# Substitutions in a minibinder against tRNA 2-thiouridine synthesizing protein D

Target sequence: MKFSLLISCAPQLSEMHHNALSFAQAVLDSGHTLESVFFWGEGTSTALKTSVSPRDEHDAATLWRDIAALGGTDLNVCIASATRRGILNKSEAKRHDLPDATVASGFNIVGLGALIEAELSADRVVRF

Starting binder sequence: GVEYRGYRIPIVFDPRRGVYSVYAYDPNGRLINYSEDIKTEEAVREDVAVILKMLRIVIKRNQ

Predicted structure:
């Protein structure tokens, strides 16, 4: 089966976000396809590249990149949610007269069309 | 539905739309995840199987 995930919970203090990582791993371990993960609302903080760990632990972005590498998975971030939270690619930073991108590597800032496409393509959409 | 180690996985059928929804709750009643618009019982069983695999990972991490 083809799975896509919608994630609205922030990684910083949320066991729910780590549950989403465990679900992603379970999809791959089950021999299913994880097509995409879509971050929105508070979940978009996952993709902020200036979000650093103070203790040599893997941050959530690194854990998601590891999942994406294993599954060939698209990591997508809602443009509206991202902009409100200061998470910008180069194009969006320029459009807002800001000097640099803040989106973590491996994440794509996308509009609603990418979410609709994921919902049409996936056999299962699972929300966290 | 299914119960596993205090976690609950209710399955809800919507007869008006002819589809199932699957929910997963932790032992404190907090929603973990959900999936909607499931068309077949076989697809429900696949969803539940993936949830149970996730729960084995989650329980192991919390020990």
């Amino acid at each position: 089966m083809k799975f896509s995930l919608l994630i609205s919970c922030a990684p910083q203090l949320s066991e729910m976000h780590h549950n989403a990582l465990s679900f992603a791993q379970a999809v791959l371990d089950s021999g299913h396809t994880l097509e995409s993960v879509f971050f929105w609302g508070e979940g978009t903080s996952t993709a902020l590249k200036t979000s650093v760990s103070p203790r040599d632990e893997h941050d959530a972005a690194t854990l998601w990149r590891d999942i994406a590498a294993l599954g060939g998975t698209d990591l997508n971030v809602c443009i509206a949610s991202a902009t409100r939270r200061g998470i910008l690619n180069k194009s969006e930073a320029k459009r807002h007269d800001l000097p640099d991108a803040t989106v973590a590597s491996g994440f794509n800032i996308v509009g609603l069309g990418a979410l609709i496409e994921a919902e049409l393509s996936a056999d299962r959409v699972v929300r966290f | 539905g299914v119960e596993y180690r205090g976690y609950r996985i209710p399955i809800v059928f919507d007869p008006r739309r002819g589809v199932y929804s699957v929910y997963a709750y932790d032992p404190n009643g907090r929603l973990i995840n959900y999936s909607e618009d499931i068309k077949t019982e076989e697809a429900v069983r696949e969803d539940v199987a993936v949830i149970l695999k996730m729960l084995r990972i989650v329980i192991k991490r919390n020990q």

The target is tRNA 2-thiouridine synthesizing protein D from Umboniibacter, possibly a single domain of it, and the binder has 63 residues. Every structure and binding outcome here is computed, not measured.

The site has a strand part and a helical part. Binder strand 5 runs along target residues Arg124 to Phe128, with a backbone hydrogen bond between binder Tyr34 and target Arg127. Binder helix 1 lies against the target helix carrying Ser22, Phe23 and Ala26, and binder Asp47 forms a salt bridge with target Arg124.

All substitutions are in the binder. Each design is made from, and compared with, the best so far, called the template.

## 1. N33A

N33A on the binder: predicted binding is down against the template. Binder Asn33, on strand 5, rests against target Val126 and Phe128. Alanine probably covers less of this surface, but the variant cannot be placed reliably on the target, so its contacts are unknown. The template stays.

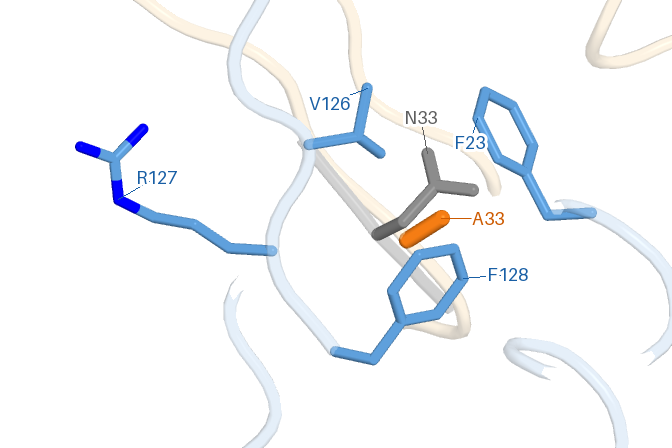
N33A near target Phe23, Val126, Arg127 and Phe128, with the old side chain gray, the new one orange and target residues blue. Only one of the repeated predictions is pictured each time, with dashes for its possible hydrogen bonds; the discussion ignores those that don't recur across predictions.

## 2. E36L + K53Y

E36L + K53Y probably impairs binding in the model. Binder loop residue Glu36 hydrogen-bonds through its backbone to target Arg124, while binder Lys53, on the helix, lies against target Ala26, Asp29 and Ser30. Tyrosine removes a positive charge near that aspartate, a possible cost, but the pose is uncertain and neither substitution is isolated. Both are dropped.

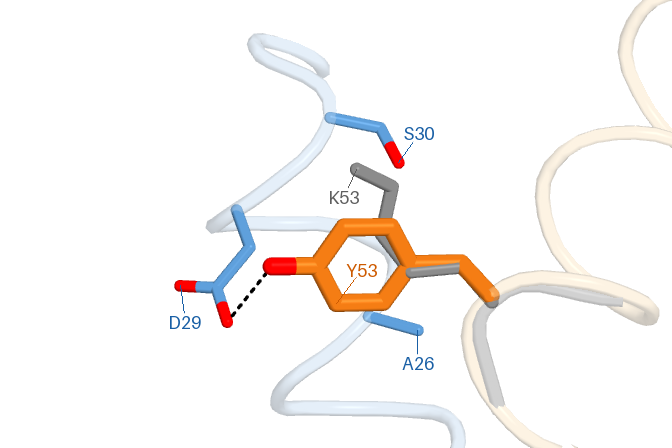
K53Y beside target Ala26, Asp29 and Ser30.

## 3. V2I

The interaction made by the V2I variant is predicted to keep about the strength of the template. Binder position 2, on strand 1, makes no consistent target contact as either valine or isoleucine, which fits a neutral result. Valine stays.

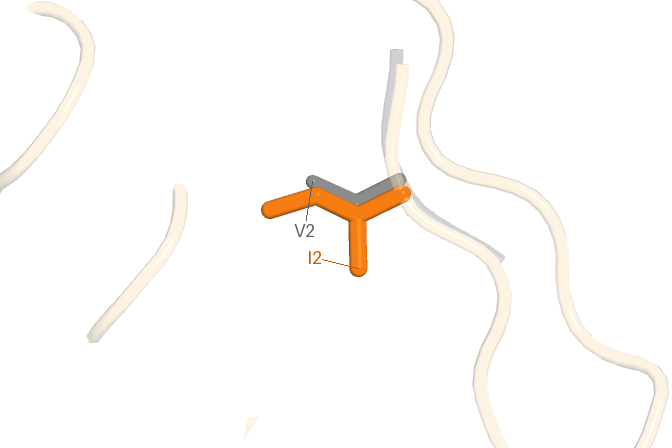
V2I, with no target residue near enough to draw.

## 4. I51W + V58N

The I51W + V58N variant shows poorer predicted binding. On the binder helix, Ile51 grazes target Phe23, and Val58 grazes target Asn19 and Ser22. Tryptophan may be too bulky, and asparagine is polar and a weak helix former, but there is no dependable pose to check either idea. Neither is kept.

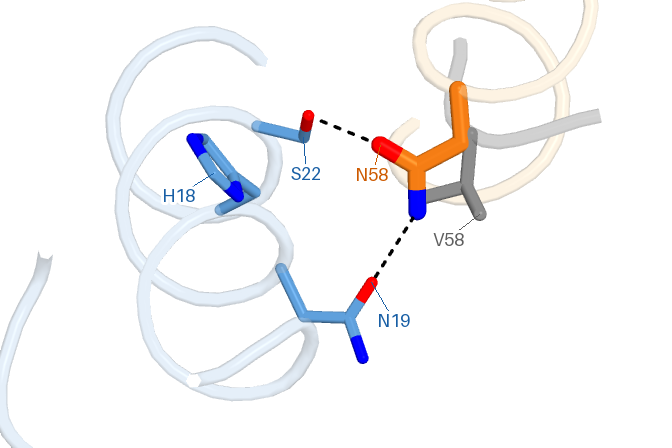
V58N near target His18, Asn19 and Ser22.

## 5. I38M + N62F

If I38M + N62F is tested, it is expected to come out far behind the template. Binder Ile38, in a loop, leans on target Arg124, while binder Asn62, at the helix end, only just reaches target Glu15. A flexible methionine may support the arginine less well, and phenylalanine offers glutamate no hydrogen bond. The variant's placement is unresolved, and the pair is discarded.

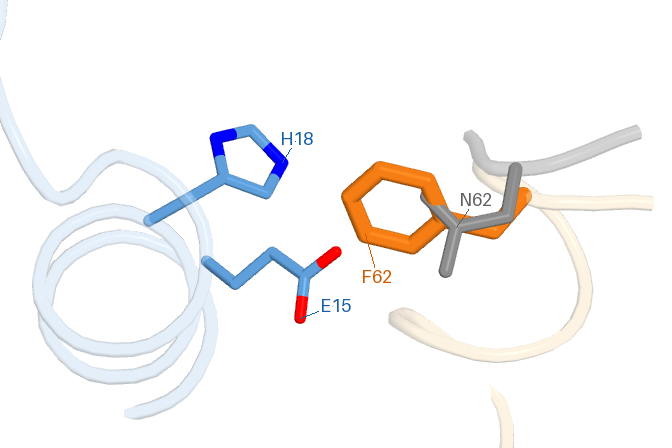
N62F near target Glu15 and His18.

## 6. I38V + E46K

I38V + E46K on the binder: computed binding is sharply down against the template. Valine shortens the side chain that meets target Arg124, and lysine reverses the charge of a helix residue that touches target Met1. Without a reliable pose, the loss cannot be assigned to either. The template is unchanged.

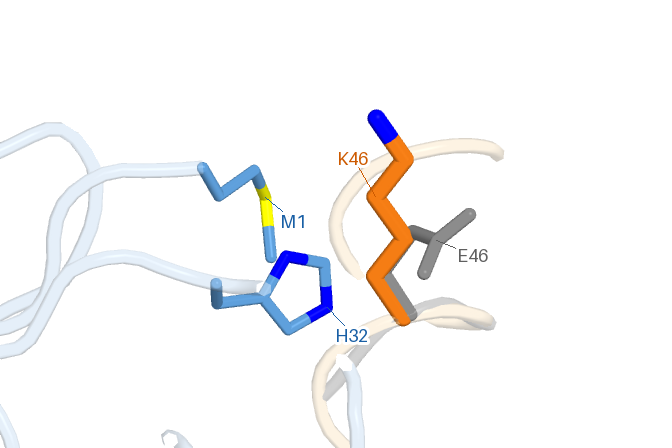
E46K near target Met1 and His32, with the variant laid onto the earlier design's pose.

## 7. N33V + I38Q

N33V + I38Q is predicted to impair binding greatly and is not kept. Valine replaces the amide facing target Val126 and Phe128, and polar glutamine replaces the isoleucine against target Arg124. No trustworthy pose results. Another large loss involving binder Ile38 suggests that its shape matters, although it has never changed alone.

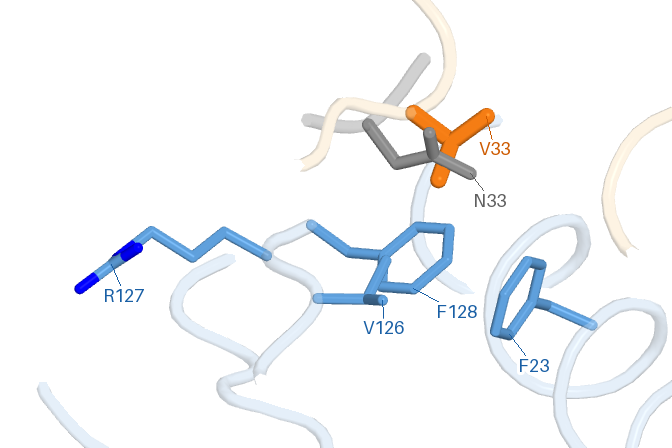
N33V beside target Phe23, Val126, Arg127 and Phe128.

## 8. I57M

The modelled interaction made by the I57M variant gains strength over the template. On the binder helix, Ile57 contacts target Ser22 and Gln25. Methionine keeps both and adds target Ala26, probably because its longer, unbranched chain can settle along the target helix. This design becomes the template.

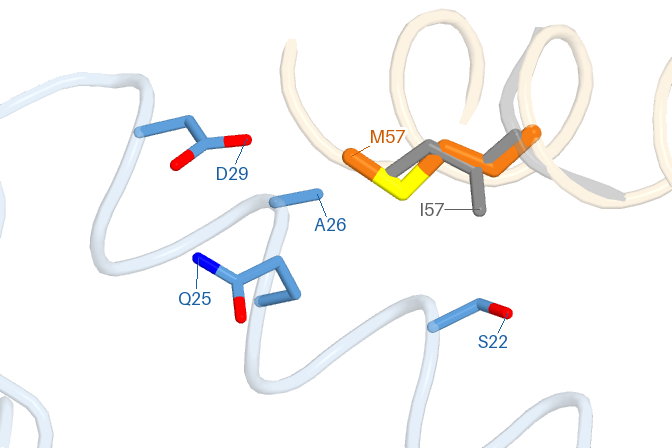
I57M against target Ser22, Gln25, Ala26 and Asp29.

## 9. N33A

The N33A variant, now built with binder Met57, shows much poorer predicted binding. Alanine keeps the contact with target Phe128 but loses target Val126, consistent with its shorter reach. Elsewhere, binder Ile32 leaves target Asn19, while binder Ile51 and Met54 gain contacts with target Phe23 and Asn19, respectively. These gains apparently do not compensate, and asparagine stays.

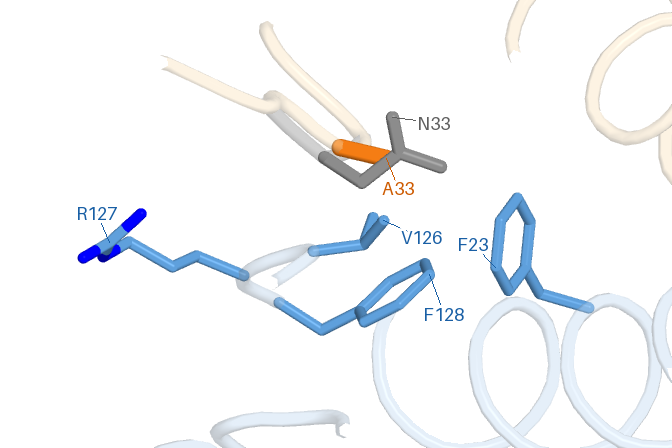
N33A with target Phe23, Val126, Arg127 and Phe128.

## 10. N33A + I51V

If N33A + I51V is tested, the prediction puts it far behind the template. Binder Ala33 again holds target Phe128 without Val126, and binder Ile32 again loses target Asn19. Binder position 51 only skims target Phe23, before and after. Despite a new backbone hydrogen bond from binder Asp37 to target Arg124, the result resembles N33A alone. Both substitutions are dropped.

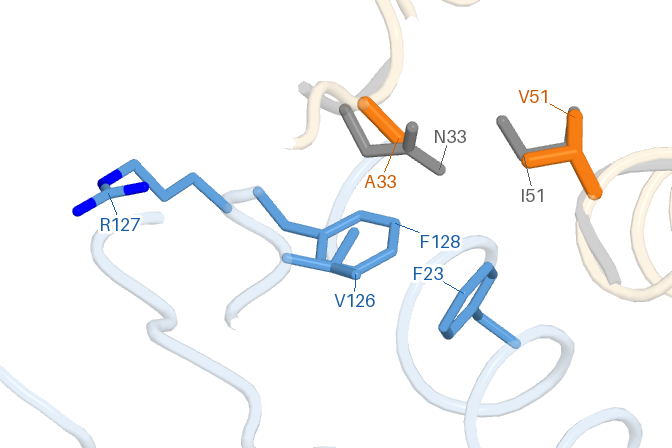
N33A + I51V, with target Phe23, Val126, Arg127 and Phe128.

## 11. L31Y + I38S

L31Y + I38S on the binder: predicted binding is far down against the template. Binder loop residue Leu31 has only marginal contact with target Met16, whereas serine removes most of the hydrocarbon that lay against target Arg124. The loss fits the other Ile38 replacements, though the pose is uncertain and tyrosine may contribute. Neither carries forward.

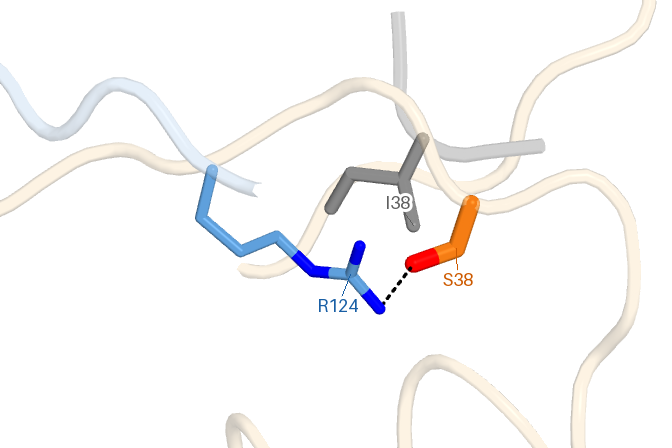
I38S beside target Arg124.

## 12. D47L + M54S

D47L + M54S is predicted to improve binding greatly. In the current template, binder Asp47 no longer shows its starting salt bridge and only brushes target Met1, Phe3 and Arg124. Leucine instead sits against target Phe23 and Arg124, plausibly replacing a poorly used charge with nonpolar contact.

Further along the binder helix, Met54 touches target Ser22 and Phe23. Serine keeps the Phe23 contact and hydrogen-bonds to that residue's backbone. Binder Val58 gains target Asn19, while binder Lys53 loses target Ser30 and binder Arg61 loses its hydrogen bonds to target Asn19 and Ser22. Neither substitution can be credited separately, and both enter the template.

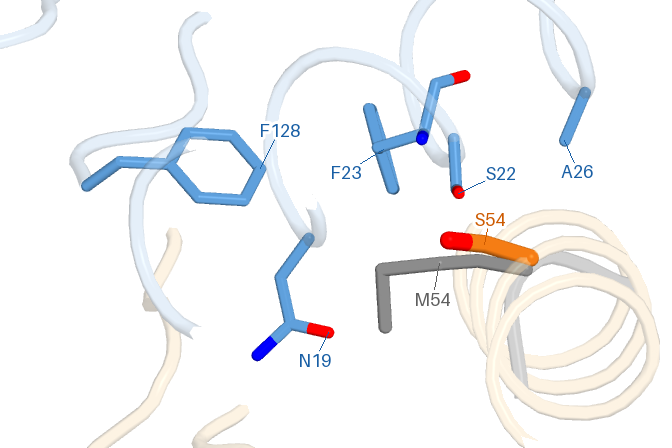
M54S among target Asn19, Ser22, Phe23, Ala26 and Phe128.

## 13. N33F

The computed interaction made by the N33F variant loses strength against the template. Phenylalanine retains target Val126 and Phe128 and also reaches target Phe23, and the backbone of binder Asp37 bonds to target Arg124. However, binder Ile32 and Lys53 lose target Asn19 and Asp29, respectively. The large ring may gain local contact at the expense of the wider fit. It is not kept.

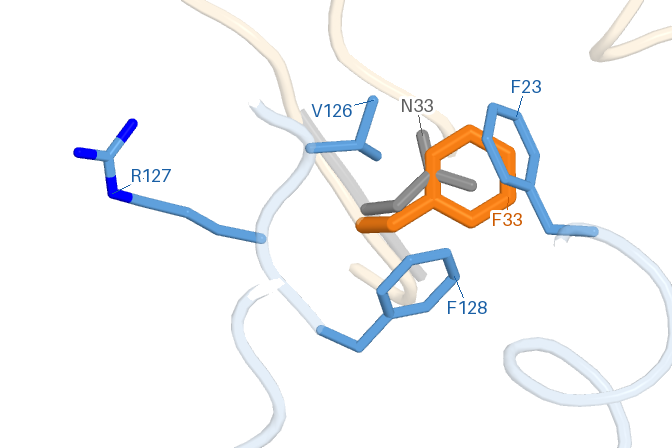
N33F among target Phe23, Val126, Arg127 and Phe128.

## 14. L47S + K53T

The L47S + K53T variant shows poorer modelled binding. Binder Ser47 loses target Phe23 and scarcely reaches target Met1 and Arg124. Binder Thr53 keeps target Ala26 but loses Asp29. Binder Ser35 and Glu36 also lose hydrogen bonds to target Arg124, although binder Asp37 and Arg61 gain bonds to target Arg124 and Ser22, respectively. Either shortened side chain could account for the decline, and the template stays.

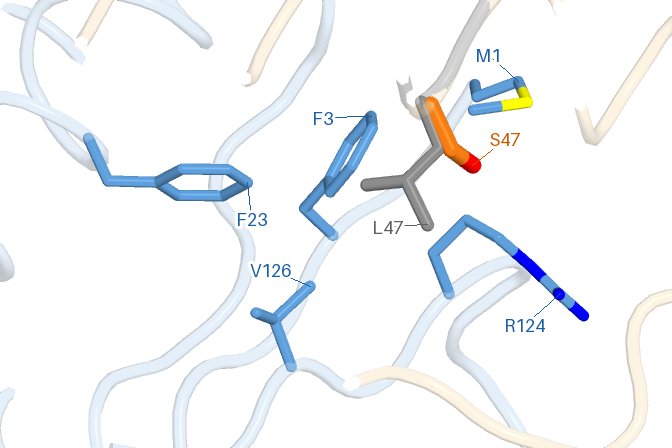
L47S near target Met1, Phe3, Phe23, Arg124 and Val126.

## 15. N33A + E46I

If N33A + E46I is tested, it is expected to come out ahead of the template. Binder Ala33 once more gives up target Val126 and keeps Phe128, while binder position 46 touches target Met1 before and after. These contacts do not explain the gain. Isoleucine may suit methionine better than glutamate does, but it is not tried alone, and the template has changed since the earlier N33A designs. Both substitutions carry forward.

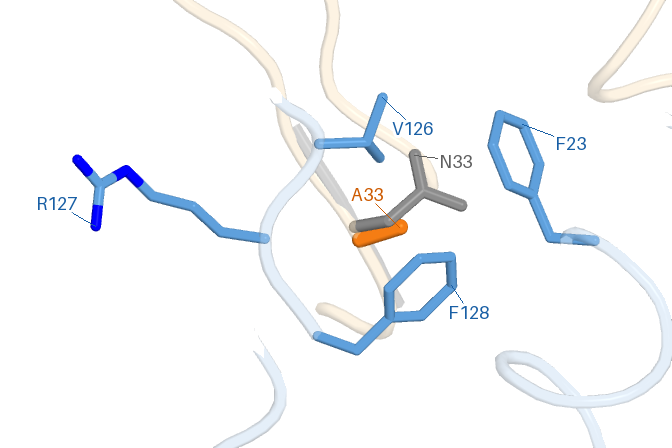
N33A next to target Phe23, Val126, Arg127 and Phe128.

## 16. Y34W + S54Q

Y34W + S54Q on the binder: predicted binding is steeply down against the template. Binder Trp34 preserves the backbone bond and packing with target Arg127 and adds target Phe128. Binder Gln54 contacts target Ser22 and Phe23, but its hydrogen bond goes to the backbone of target Asn19 instead of Phe23, and binder Val58 loses target Asn19. Glutamine may disturb how the helices meet, though tryptophan could also be responsible. Both are dropped.

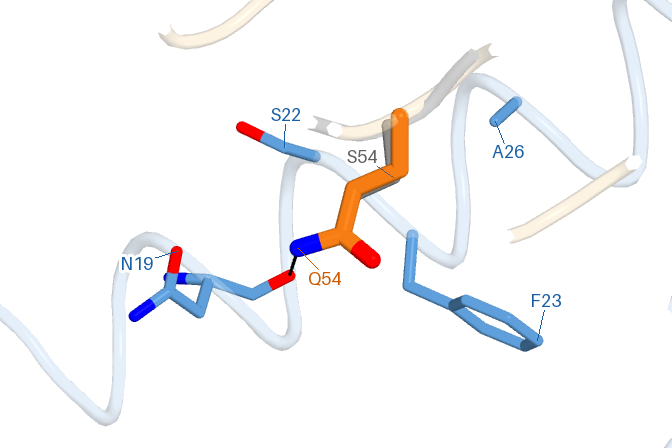
S54Q among target Asn19, Ser22, Phe23 and Ala26.

## 17. E36V + V50A

E36V + V50A probably impairs binding in the model. Binder position 36 keeps its backbone hydrogen bond to target Arg124. On the binder helix, Val50 covers target Phe23, Ala26 and Val27, whereas alanine reaches only Phe23. Lost nonpolar packing is the likelier cause, though it is not isolated. The template stays.

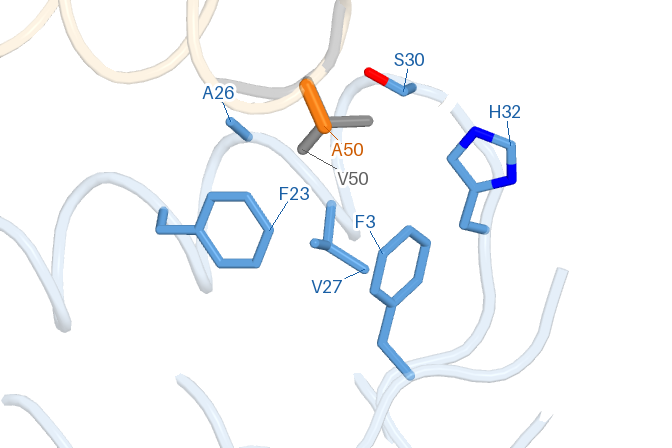
V50A near target Phe3, Phe23, Ala26, Val27, Ser30 and His32.

## Final design

Design 15 is the best overall, carrying N33A + E46I + D47L + M54S + I57M. Its predicted binding is far better than that of the starting design, and its interface is modelled with confidence.

Final binder sequence: GVEYRGYRIPIVFDPRRGVYSVYAYDPNGRLIAYSEDIKTEEAVRILVAVILKSLRMVIKRNQ

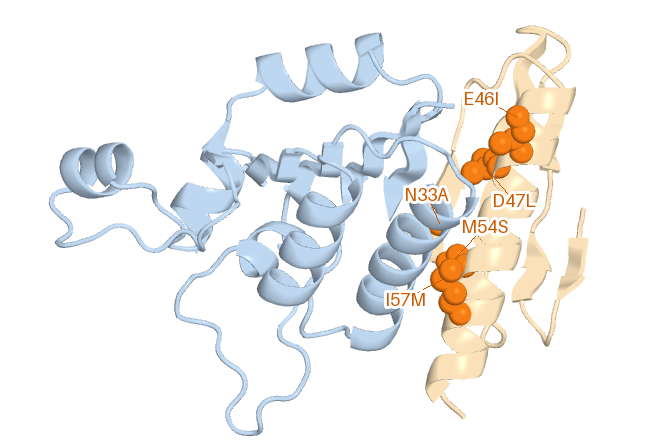
The final complex, with the target pale blue, the binder pale orange and side chains that differ from the start as orange spheres.

## What this target wants from a binder

The predictions favor a binder strand paired with the target strand. Binder Tyr34 bonds backbone to backbone with target Arg127, binder Ser35 bonds to target Arg124 and Val125, and the backbone of binder Glu36 bonds to target Arg124. Binder Ile38 appears worth preserving against that arginine, since every design replacing it falls far behind, though always alongside another substitution.

On the binder helix, they favor aliphatic Leu47, Val50 and Ile51 around target Phe23, with small Ser54 bonding to its backbone. Binder Ile46 and Val58 add nonpolar contact with target Met1 and Asn19, respectively. Binder Lys53 supplies a long, positive side chain near target Asp29, and flexible binder Met57 spans target Gln25, Ala26 and Asp29. Only I57M is shown to help by itself.

The predictions disfavor designs that shrink binder positions 47 or 50, replace Lys53, or introduce Lys46, Trp51 or Gln54, all on evidence from paired substitutions. Binder position 33 depends on context: phenylalanine is disfavored despite its added contact, and alanine comes out ahead only together with Ile46, on a template already carrying Leu47 and Ser54.